Review of a nanobody series against Asuc_0343

The starting design is a nanobody that sits across a helix of UPF0225 protein Asuc_0343, from Actinobacillus succinogenes, and reaches with CDR3 into an aromatic pocket beside it. All structures and binding outcomes here are computed predictions, and none comes from an assay.

Target sequence: MTALCPCQSGLDYADCCEPFHSFKTCPQTAEQLMRSRYCAYVLKNIDYVIQTTVPGQQAQLDKTLLQDWANDTSWTGLQIVRHQPAVSKIHSKVEFNAFFKVNDEKQTHNENSLFVKIDGRWYFVDSTVELPNQKHPCLCGSGKKFKHCCGAYL

Starting nanobody: EVQLVESGGGVVQPGGSLRLSCAASGFAFSSFFMYWYRQAAGIERELIASIFVSGSTKYVDSVKGRFTISRDNSENTMYLQMNSLRAEDTGLYYCAAYRFWPMRLKPLAYWGQGTLVTVSS

Predicted structure:
């Protein structure tokens, strides 16, 4: 008997998020990426969460602090509200509710997350990490100004 | 009007003890992960002890068994009990408070100004 994937796809973990977490394959859609990141939070796999964040933002992240928080949080479910697979040629948005508990108190987190495709791979854009000025190069490495790239969809 | 105010630092001989306090105001203390950092002269600030929202604790190896972190949510105060102090424990000790949000990778952070601990014979 194999365990069901925490991402709540209805598939076994081995047939769902495990190939992504082991980096054998990569998510083909932003929704798959978002589900795999939720699954990584459930499994306390902060390395996957960091590595699937836009590379230009990764140096600002503190793995130790993120791991502490992940270890203290208990996730109880995921609901996809809306997936906009192509707000641009390289941008997608996924709105979701993530359910969790802290000290046995139920909490809900709603977010409409931005994802960007870089060299064929989808990455999460974290608007809470410091963003470039509007006229400066975009954080995704496209060479476009931020305001004409990721900044347009945040 | 967020404040973190450290106290309890001072001069102590090797083998001695000190108890640091970090008094918090202006935010929902019980919802924050609390941390002690120290910074010796010429060295980057290092995390030494953590106490989570759940009350779980974590220590770096160099202080494990000698230092004890605790919190009192009713008094909005975090503590660091430091025993068996060594010369290498000398430094400026900072408290920090972090609030995490799900799926967001940059926490809200508040810092104190530090309290000096000197271990010398």
């Amino acid at each position: 008997m194999t365990a069901l994937c925490p991402c709540q796809s209805g598939l076994d973990y081995a047939d769902c998020c495990e190939p992504f977490h082991s980096f054998k394959t990569c998510p083909q859609t932003a929704e798959q990426l978002m589900r795999s990141r939720y699954c990584a939070y459930v499994l306390k796999n902060i390395d996957y969460v960091i590595q699937t964040t836009v590379p230009g933002q990764q140096a600002q992240l503190d793995k130790t602090l993120l791991q502490d928080w992940a270890n203290d949080t208990s996730w109880t479910g995921l609901q996809i509200v809306r997936h906009q697979p192509a707000v641009s040629k390289i941008h997608s948005k996924v709105e979701f509710n993530a359910f969790f508990k802290v000290n046995d108190e139920k909490q809900t987190h709603n977010e409409n997350s931005l994802f960007v495709k870089i060299d064929g791979r989808w990455y999460f854009v974290d608007s809470t990490v410091e963003l470039p000025n509007q006229k400066h190069p975009c954080l995704c490495g496209s060479g476009k100004k931020f305001k004409h790239c990721c900044g347009a969809y945040l | 009007e967020v404040q973190l105010v450290e106290s309890g630092g001072g001069v102590v001989q090797p083998g001695g003890s000190l108890r640091l306090s970090c008094a918090a105001s202006g935010f929902a203390f019980s919802s924050f992960f609390m941390y002690w950092y120290r910074q010796a002269a010429g060295i980057e600030r290092e995390l030494i002890a953590s106490i989570f929202v759940s009350g779980s604790t974590k220590y770096v190896d160099s202080v494990k068994g000698r230092f004890t972190i605790s919190r009192d949510n009713s008094e909005n105060t975090m503590y660091l009990q430091m025993n068996s102090l060594r010369a290498e424990d000398t430094g400026l000790y900072y408290c920090a408070a972090y609030r995490f949000w799900p799926m967001r990778l940059k926490p809200l952070a508040y810092w104190g100004q530090g309290t000096l601990v000197t271990v010398s014979s």

Numbering is sequential along each chain and follows no antibody scheme. Binder Phe33 and Tyr35 in CDR1, with Phe52, Val53, Ser54 and Lys58 in CDR2, cover the helix bearing target Leu65, Asp68, Trp69 and Asp72. In CDR3, Pro102 lies against target Trp69, Trp75, Phe100 and His109, while Met103 enters the pocket lined by target Tyr38, Tyr41, Trp75 and Phe96. Binder Arg104, Leu105 and Lys106 follow the target loop from Asp126 to Val129. This design is the first reference, and any variant that improves on the reference replaces it.

1. Editing binder Phe33 to Tyr, Arg104 to Gly and Lys106 to Arg is expected to reduce affinity greatly. In the reference, Phe33 rests on target Asp68, Trp69 and Asp72, and both basic residues touch target Thr128. The variant cannot be placed reliably on the target, so contacts cannot explain the loss or single out an edit.

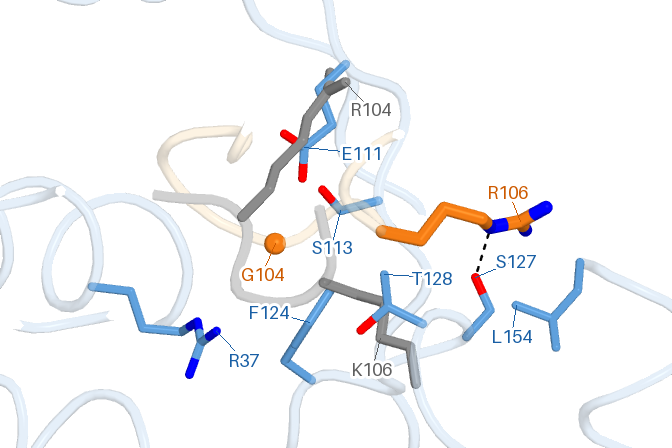
Arg104 to Gly and Lys106 to Arg near target Glu111, Phe124 and Thr128, with the old binder laid onto the new pose, old side chains gray, new ones orange and target residues blue. Here and below, any dashes link polar atoms that lie close in one sampled model; the text goes by what most predictions agree on, which may be fewer bonds.

2. Binder Arg104 to Ser, made alone, is also expected to reduce affinity sharply. Serine keeps the contact with target Thr128 and adds a hydrogen bond to target Glu111. In CDR1, however, Phe33 no longer touches target Asp68, and Tyr35 loses its hydrogen bond to it. The short side chain may let the nanobody shift at the expense of its hold on the helix.

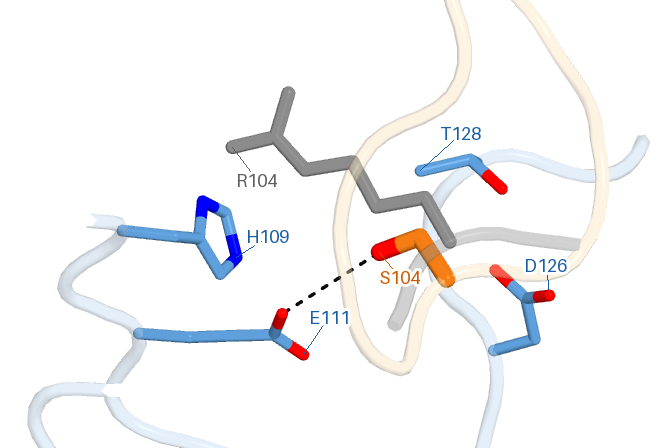
Arg104 to Ser beside target His109, Glu111, Asp126 and Thr128.

3. A large reduction in affinity is expected from binder Val53 to Tyr, Pro102 to Gln and Lys106 to Asn. Tyr53 adds packing against target Trp69 and Val102, Gln102 keeps proline's partners, and Asn106 hydrogen bonds to target Thr128. Binder Tyr35 loses its bond to target Asp68, and binder Leu105 leaves target Val49. These losses may outweigh the gains, though the responsible edit is unclear.

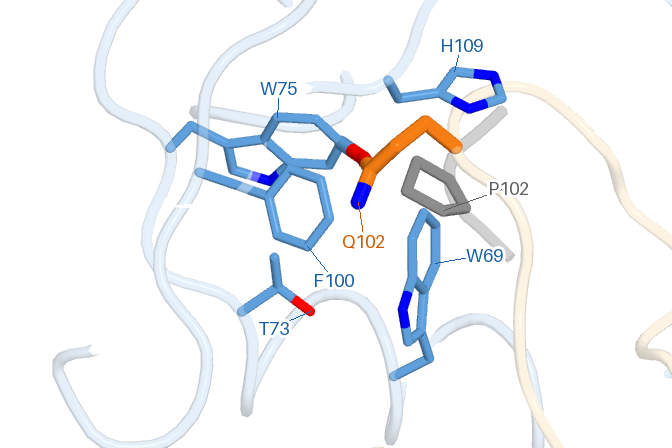
Pro102 to Gln among target Trp69, Trp75, Phe100 and His109.

4. Together, binder Phe33 to Trp, Val53 to Tyr and Arg104 to Thr are expected to reduce affinity severely. Trp33 meets the same helix residues as phenylalanine, Tyr53 reaches target Val102 and Asn103, and Thr104 adds target Tyr41 and Phe124. Hydrogen bonds are lost from binder Tyr35 to target Asp68, from the backbone at binder 53 and 54 to target Asp72, and from binder Pro102 to target His109. The new packing seems a poor exchange for them.

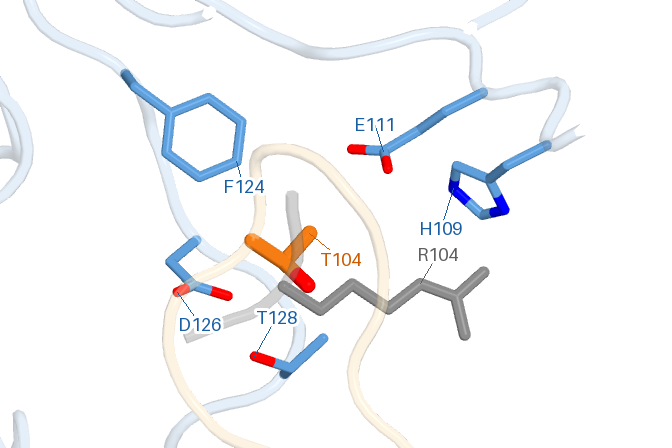
Arg104 to Thr near target Glu111, Phe124 and Thr128.

5. With binder Phe33 to His, Tyr35 to Trp and Phe52 to Arg, expected affinity falls steeply. All three original rings lie on the target helix and contact its Asp68. Arginine might seem suited to that acidic surface, but the variant has no dependable pose to interpret, and the three effects cannot be separated.

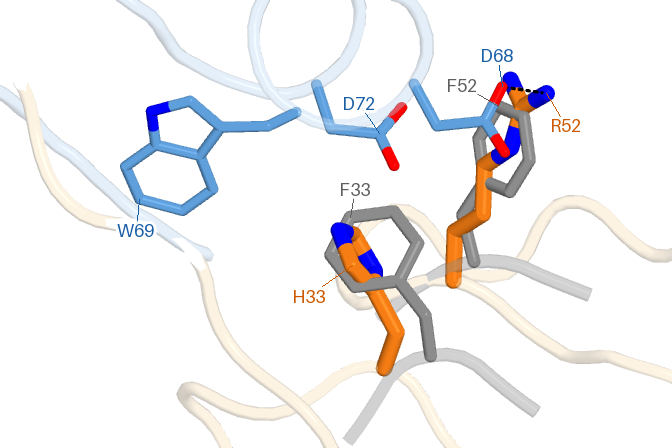
Phe33 to His and Phe52 to Arg by target Asp68, Trp69 and Asp72.

6. Binder Pro102 to Trp is expected to reduce affinity. The indole extends to target Tyr38, Tyr41 and Phe96, in the pocket already used by binder Met103, which loses its contact with Tyr38. Binder Phe33 and Tyr35 also give up their links to target Asp68. Two large neighboring side chains appear to compete for one pocket.

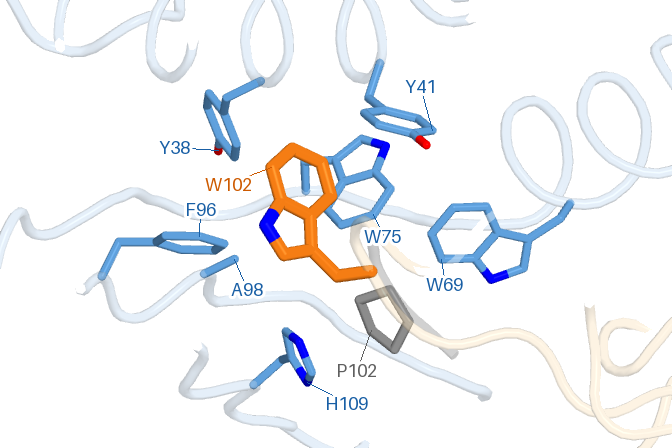
Pro102 to Trp among target Tyr38, Tyr41, Trp69, Trp75 and Phe96.

7. Binder Met103 to Phe is expected to enhance affinity slightly. The ring retains methionine's contacts with target Tyr38, Tyr41, Trp75, Phe96 and His109 and adds target Ala98. With proline preceding it, phenylalanine plausibly fills the aromatic pocket a little more fully. This variant becomes the reference.

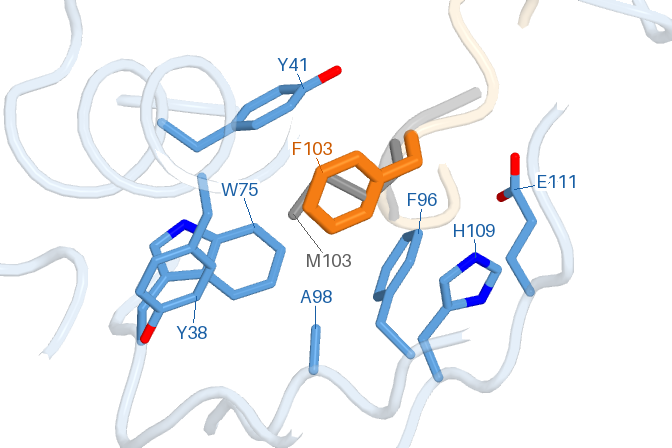
Met103 to Phe among target Tyr38, Tyr41, Trp75, Phe96 and Ala98.

8. Reduced affinity is expected from binder Ser54 to Lys. Serine hydrogen bonds to target Asp72 through both backbone and hydroxyl. Lysine keeps the backbone bond, lies along Asp72, and bonds to that residue's backbone and to target Ser74, but forms no salt bridge. Ordering a long, flexible chain may cost more than these contacts return, and Ser54 stays.

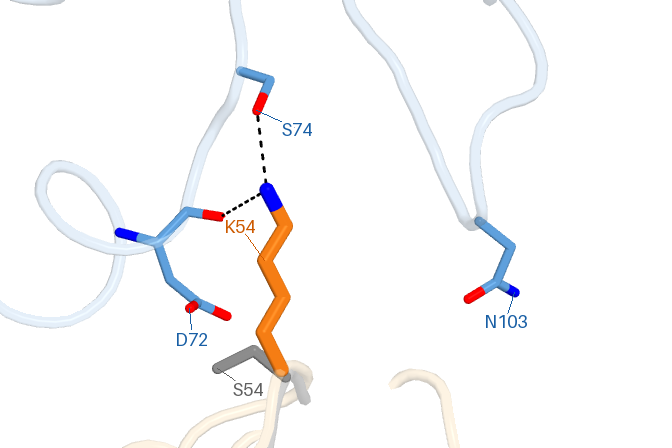
Ser54 to Lys beside target Asp72, Ser74 and Asn103.

9. Binder Phe52 to Leu leaves expected affinity essentially unchanged. Leucine rests against target Asp68 and Asp72 as the ring does, suggesting that this contact does not require aromaticity. In the pocket, binder Phe103 trades target Ala98 and His109 for Met34 and Arg37. The reference keeps Phe52.

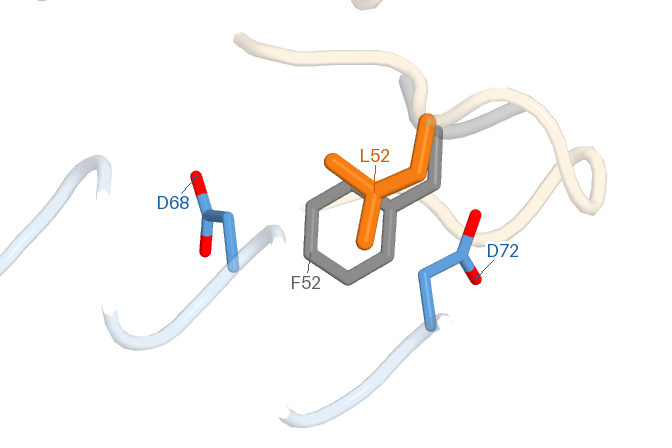
Phe52 to Leu against target Asp68 and Asp72.

10. Combining binder Pro102 to Gly, Phe103 to Met and Lys106 to Asn is expected to enhance affinity. Glycine gives up proline's packing and makes a backbone hydrogen bond to target Trp69. The restored Met103 reaches target Arg37 and bonds through its backbone to target Tyr41 and His109, while Asn106 bonds to the backbone of target Thr128. Glycine's backbone freedom may let the loop settle better, although no edit is isolated. All three pass into the new reference.

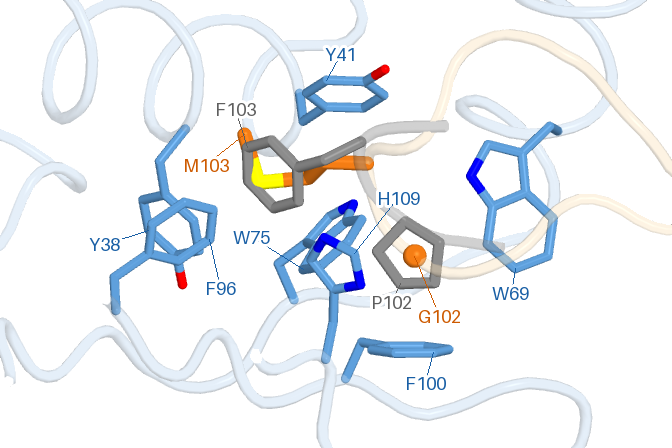
Phe103 to Met and Pro102 to Gly among target Tyr41, Trp69, Trp75 and His109.

11. A slight enhancement of affinity is expected from binder Asn106 to Arg. Arginine still lies against target Thr128 and Val129 but lacks asparagine's hydrogen bond. Its charge might suit nearby target Glu130, yet no salt bridge appears, so the contacts leave the gain unexplained. Arg106 is carried forward in the reference.

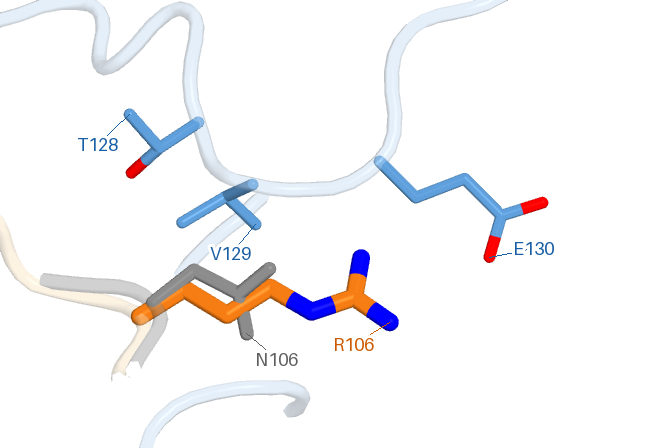
Asn106 to Arg beside target Thr128, Val129 and Glu130.

12. Binder Arg104 to Tyr is expected to reduce affinity. The ring keeps target Thr128 and adds packing against target His109 and Glu111, while binder Met103 loses target Arg37. As with serine, extra contacts here bring no benefit. Arginine's positive charge may be useful near target Glu111 and Asp126, even without a direct salt bridge in the reference.

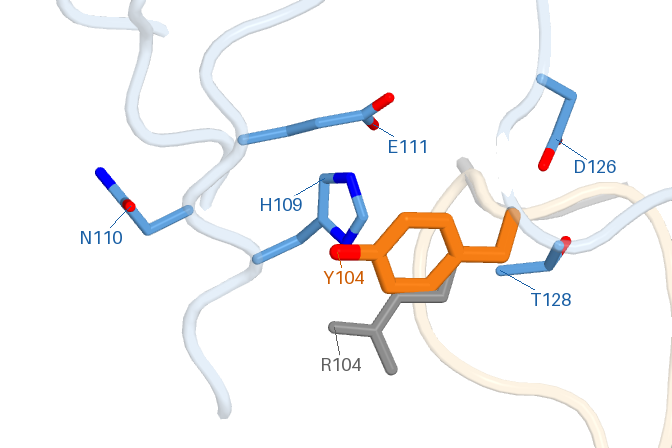
Arg104 to Tyr near target His109, Glu111, Asp126 and Thr128.

13. Expected affinity drops with binder Trp101 to Arg, Met103 to Phe and Arg104 to Tyr. Trp101 lies against target Phe100, Gln107 and His109, whereas arginine only grazes target His109 and Thr128. Phe103 lacks methionine's backbone bond to target Tyr41, and Tyr104 sits as in variant 12. Losing the indole's broad surface may contribute, but its share is unknown. None of these edits is kept.

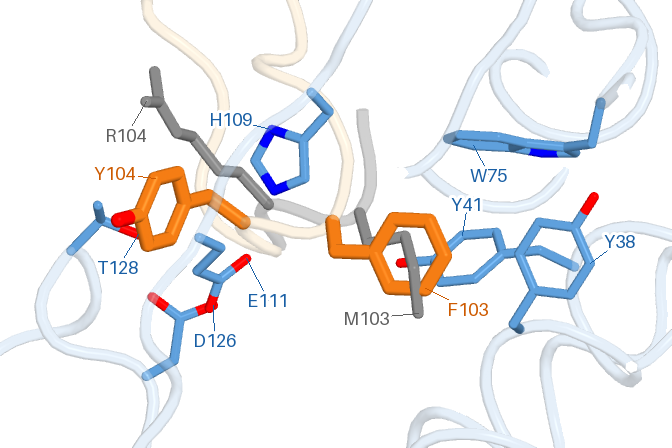
Met103 to Phe and Arg104 to Tyr among target Tyr38, Tyr41, His109, Glu111 and Thr128.

14. Binder Met103 to Phe, now made alone on the current reference, is expected to reduce affinity. The ring gains packing against target Ala98 and His109, but the contacts with target Met34 and Arg37 and the backbone bond to target Tyr41 disappear. In variant 7, methionine has none of these to lose. The preferred side chain therefore seems to depend on how the surrounding loop sits, and Met103 stays.

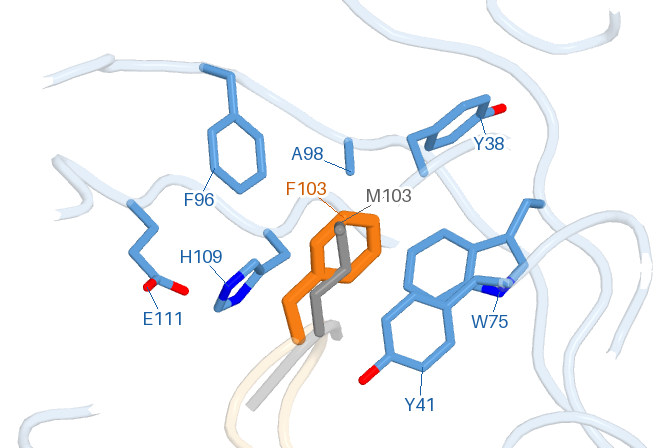
Met103 to Phe among target Tyr41, Trp75, Phe96, Ala98 and His109.

15. Binder Gly102 to Asn is expected to reduce affinity greatly. Asparagine takes up proline's former contacts and loses the backbone bond to target Trp69. Although binder Arg104 gains a salt bridge to target Glu111, binder Phe33 and Tyr35 lose their links to target Asp68, and binder Met103 leaves target Arg37. Accommodating this side chain may displace both CDR3 and CDR1.

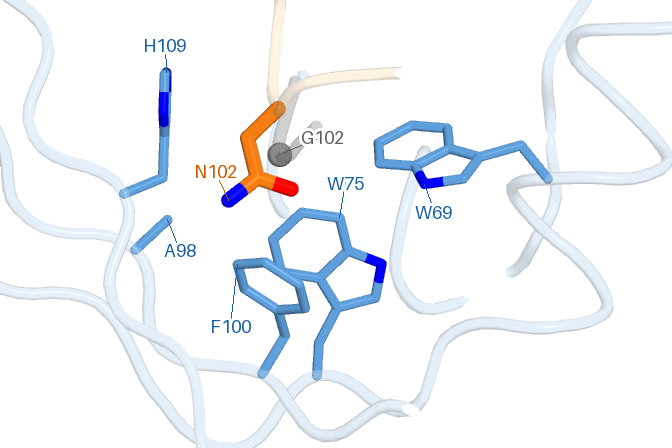
Gly102 to Asn among target Trp69, Trp75, Phe100 and His109.

The best design overall is variant 11, which differs from the start by Pro102 to Gly and Lys106 to Arg. Its interface is modelled with confidence, and its predicted affinity is far better than that of the start.

Final nanobody: EVQLVESGGGVVQPGGSLRLSCAASGFAFSSFFMYWYRQAAGIERELIASIFVSGSTKYVDSVKGRFTISRDNSENTMYLQMNSLRAEDTGLYYCAAYRFWGMRLRPLAYWGQGTLVTVSS

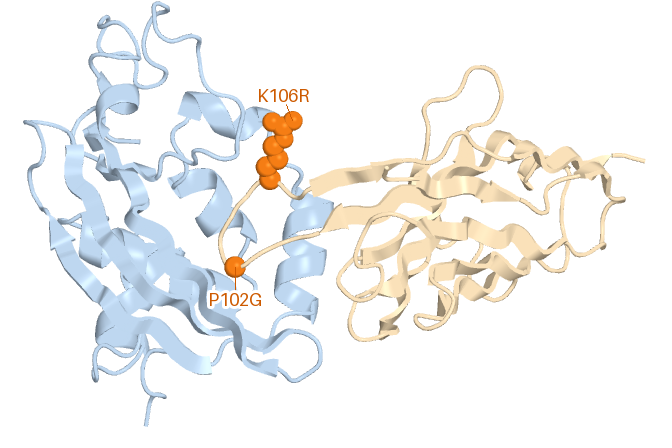
The whole final complex, with the target pale blue, the binder pale orange and the side chains that differ from the start as orange spheres.

The predictions favor a binder that holds the target helix and the pocket at once. On the helix, binder Phe33, Tyr35, Tyr98 and Phe100 supply aromatic packing, and position 52 accepts Phe or Leu. The small binder Ser54 hydrogen bonds to target Asp72, and binder Lys58 pairs with target Asp68. The hydrogen bond from binder Tyr35 to Asp68 is worth preserving, since every variant seen to lose it has lower predicted affinity.

In CDR3, the favored arrangement is Trp101 against the target strands, glycine at 102, and flexible, hydrophobic Met103 in the pocket, with its backbone bonded to target Tyr41 and His109. Binder Leu105 covers target Leu61, Leu66 and Phe124, flanked by arginine at 104 and, as a milder preference, at 106. Binder positions 58, 98, 100 and 105 are never varied, so their roles rest on contacts alone. The predictions argue against Trp or Asn at 102, Phe103 in the Gly102 loop, Ser or Tyr at 104, and Lys at 54. Each adds local contacts yet lowers expected affinity, so an edit is best judged by its effect on the whole interface.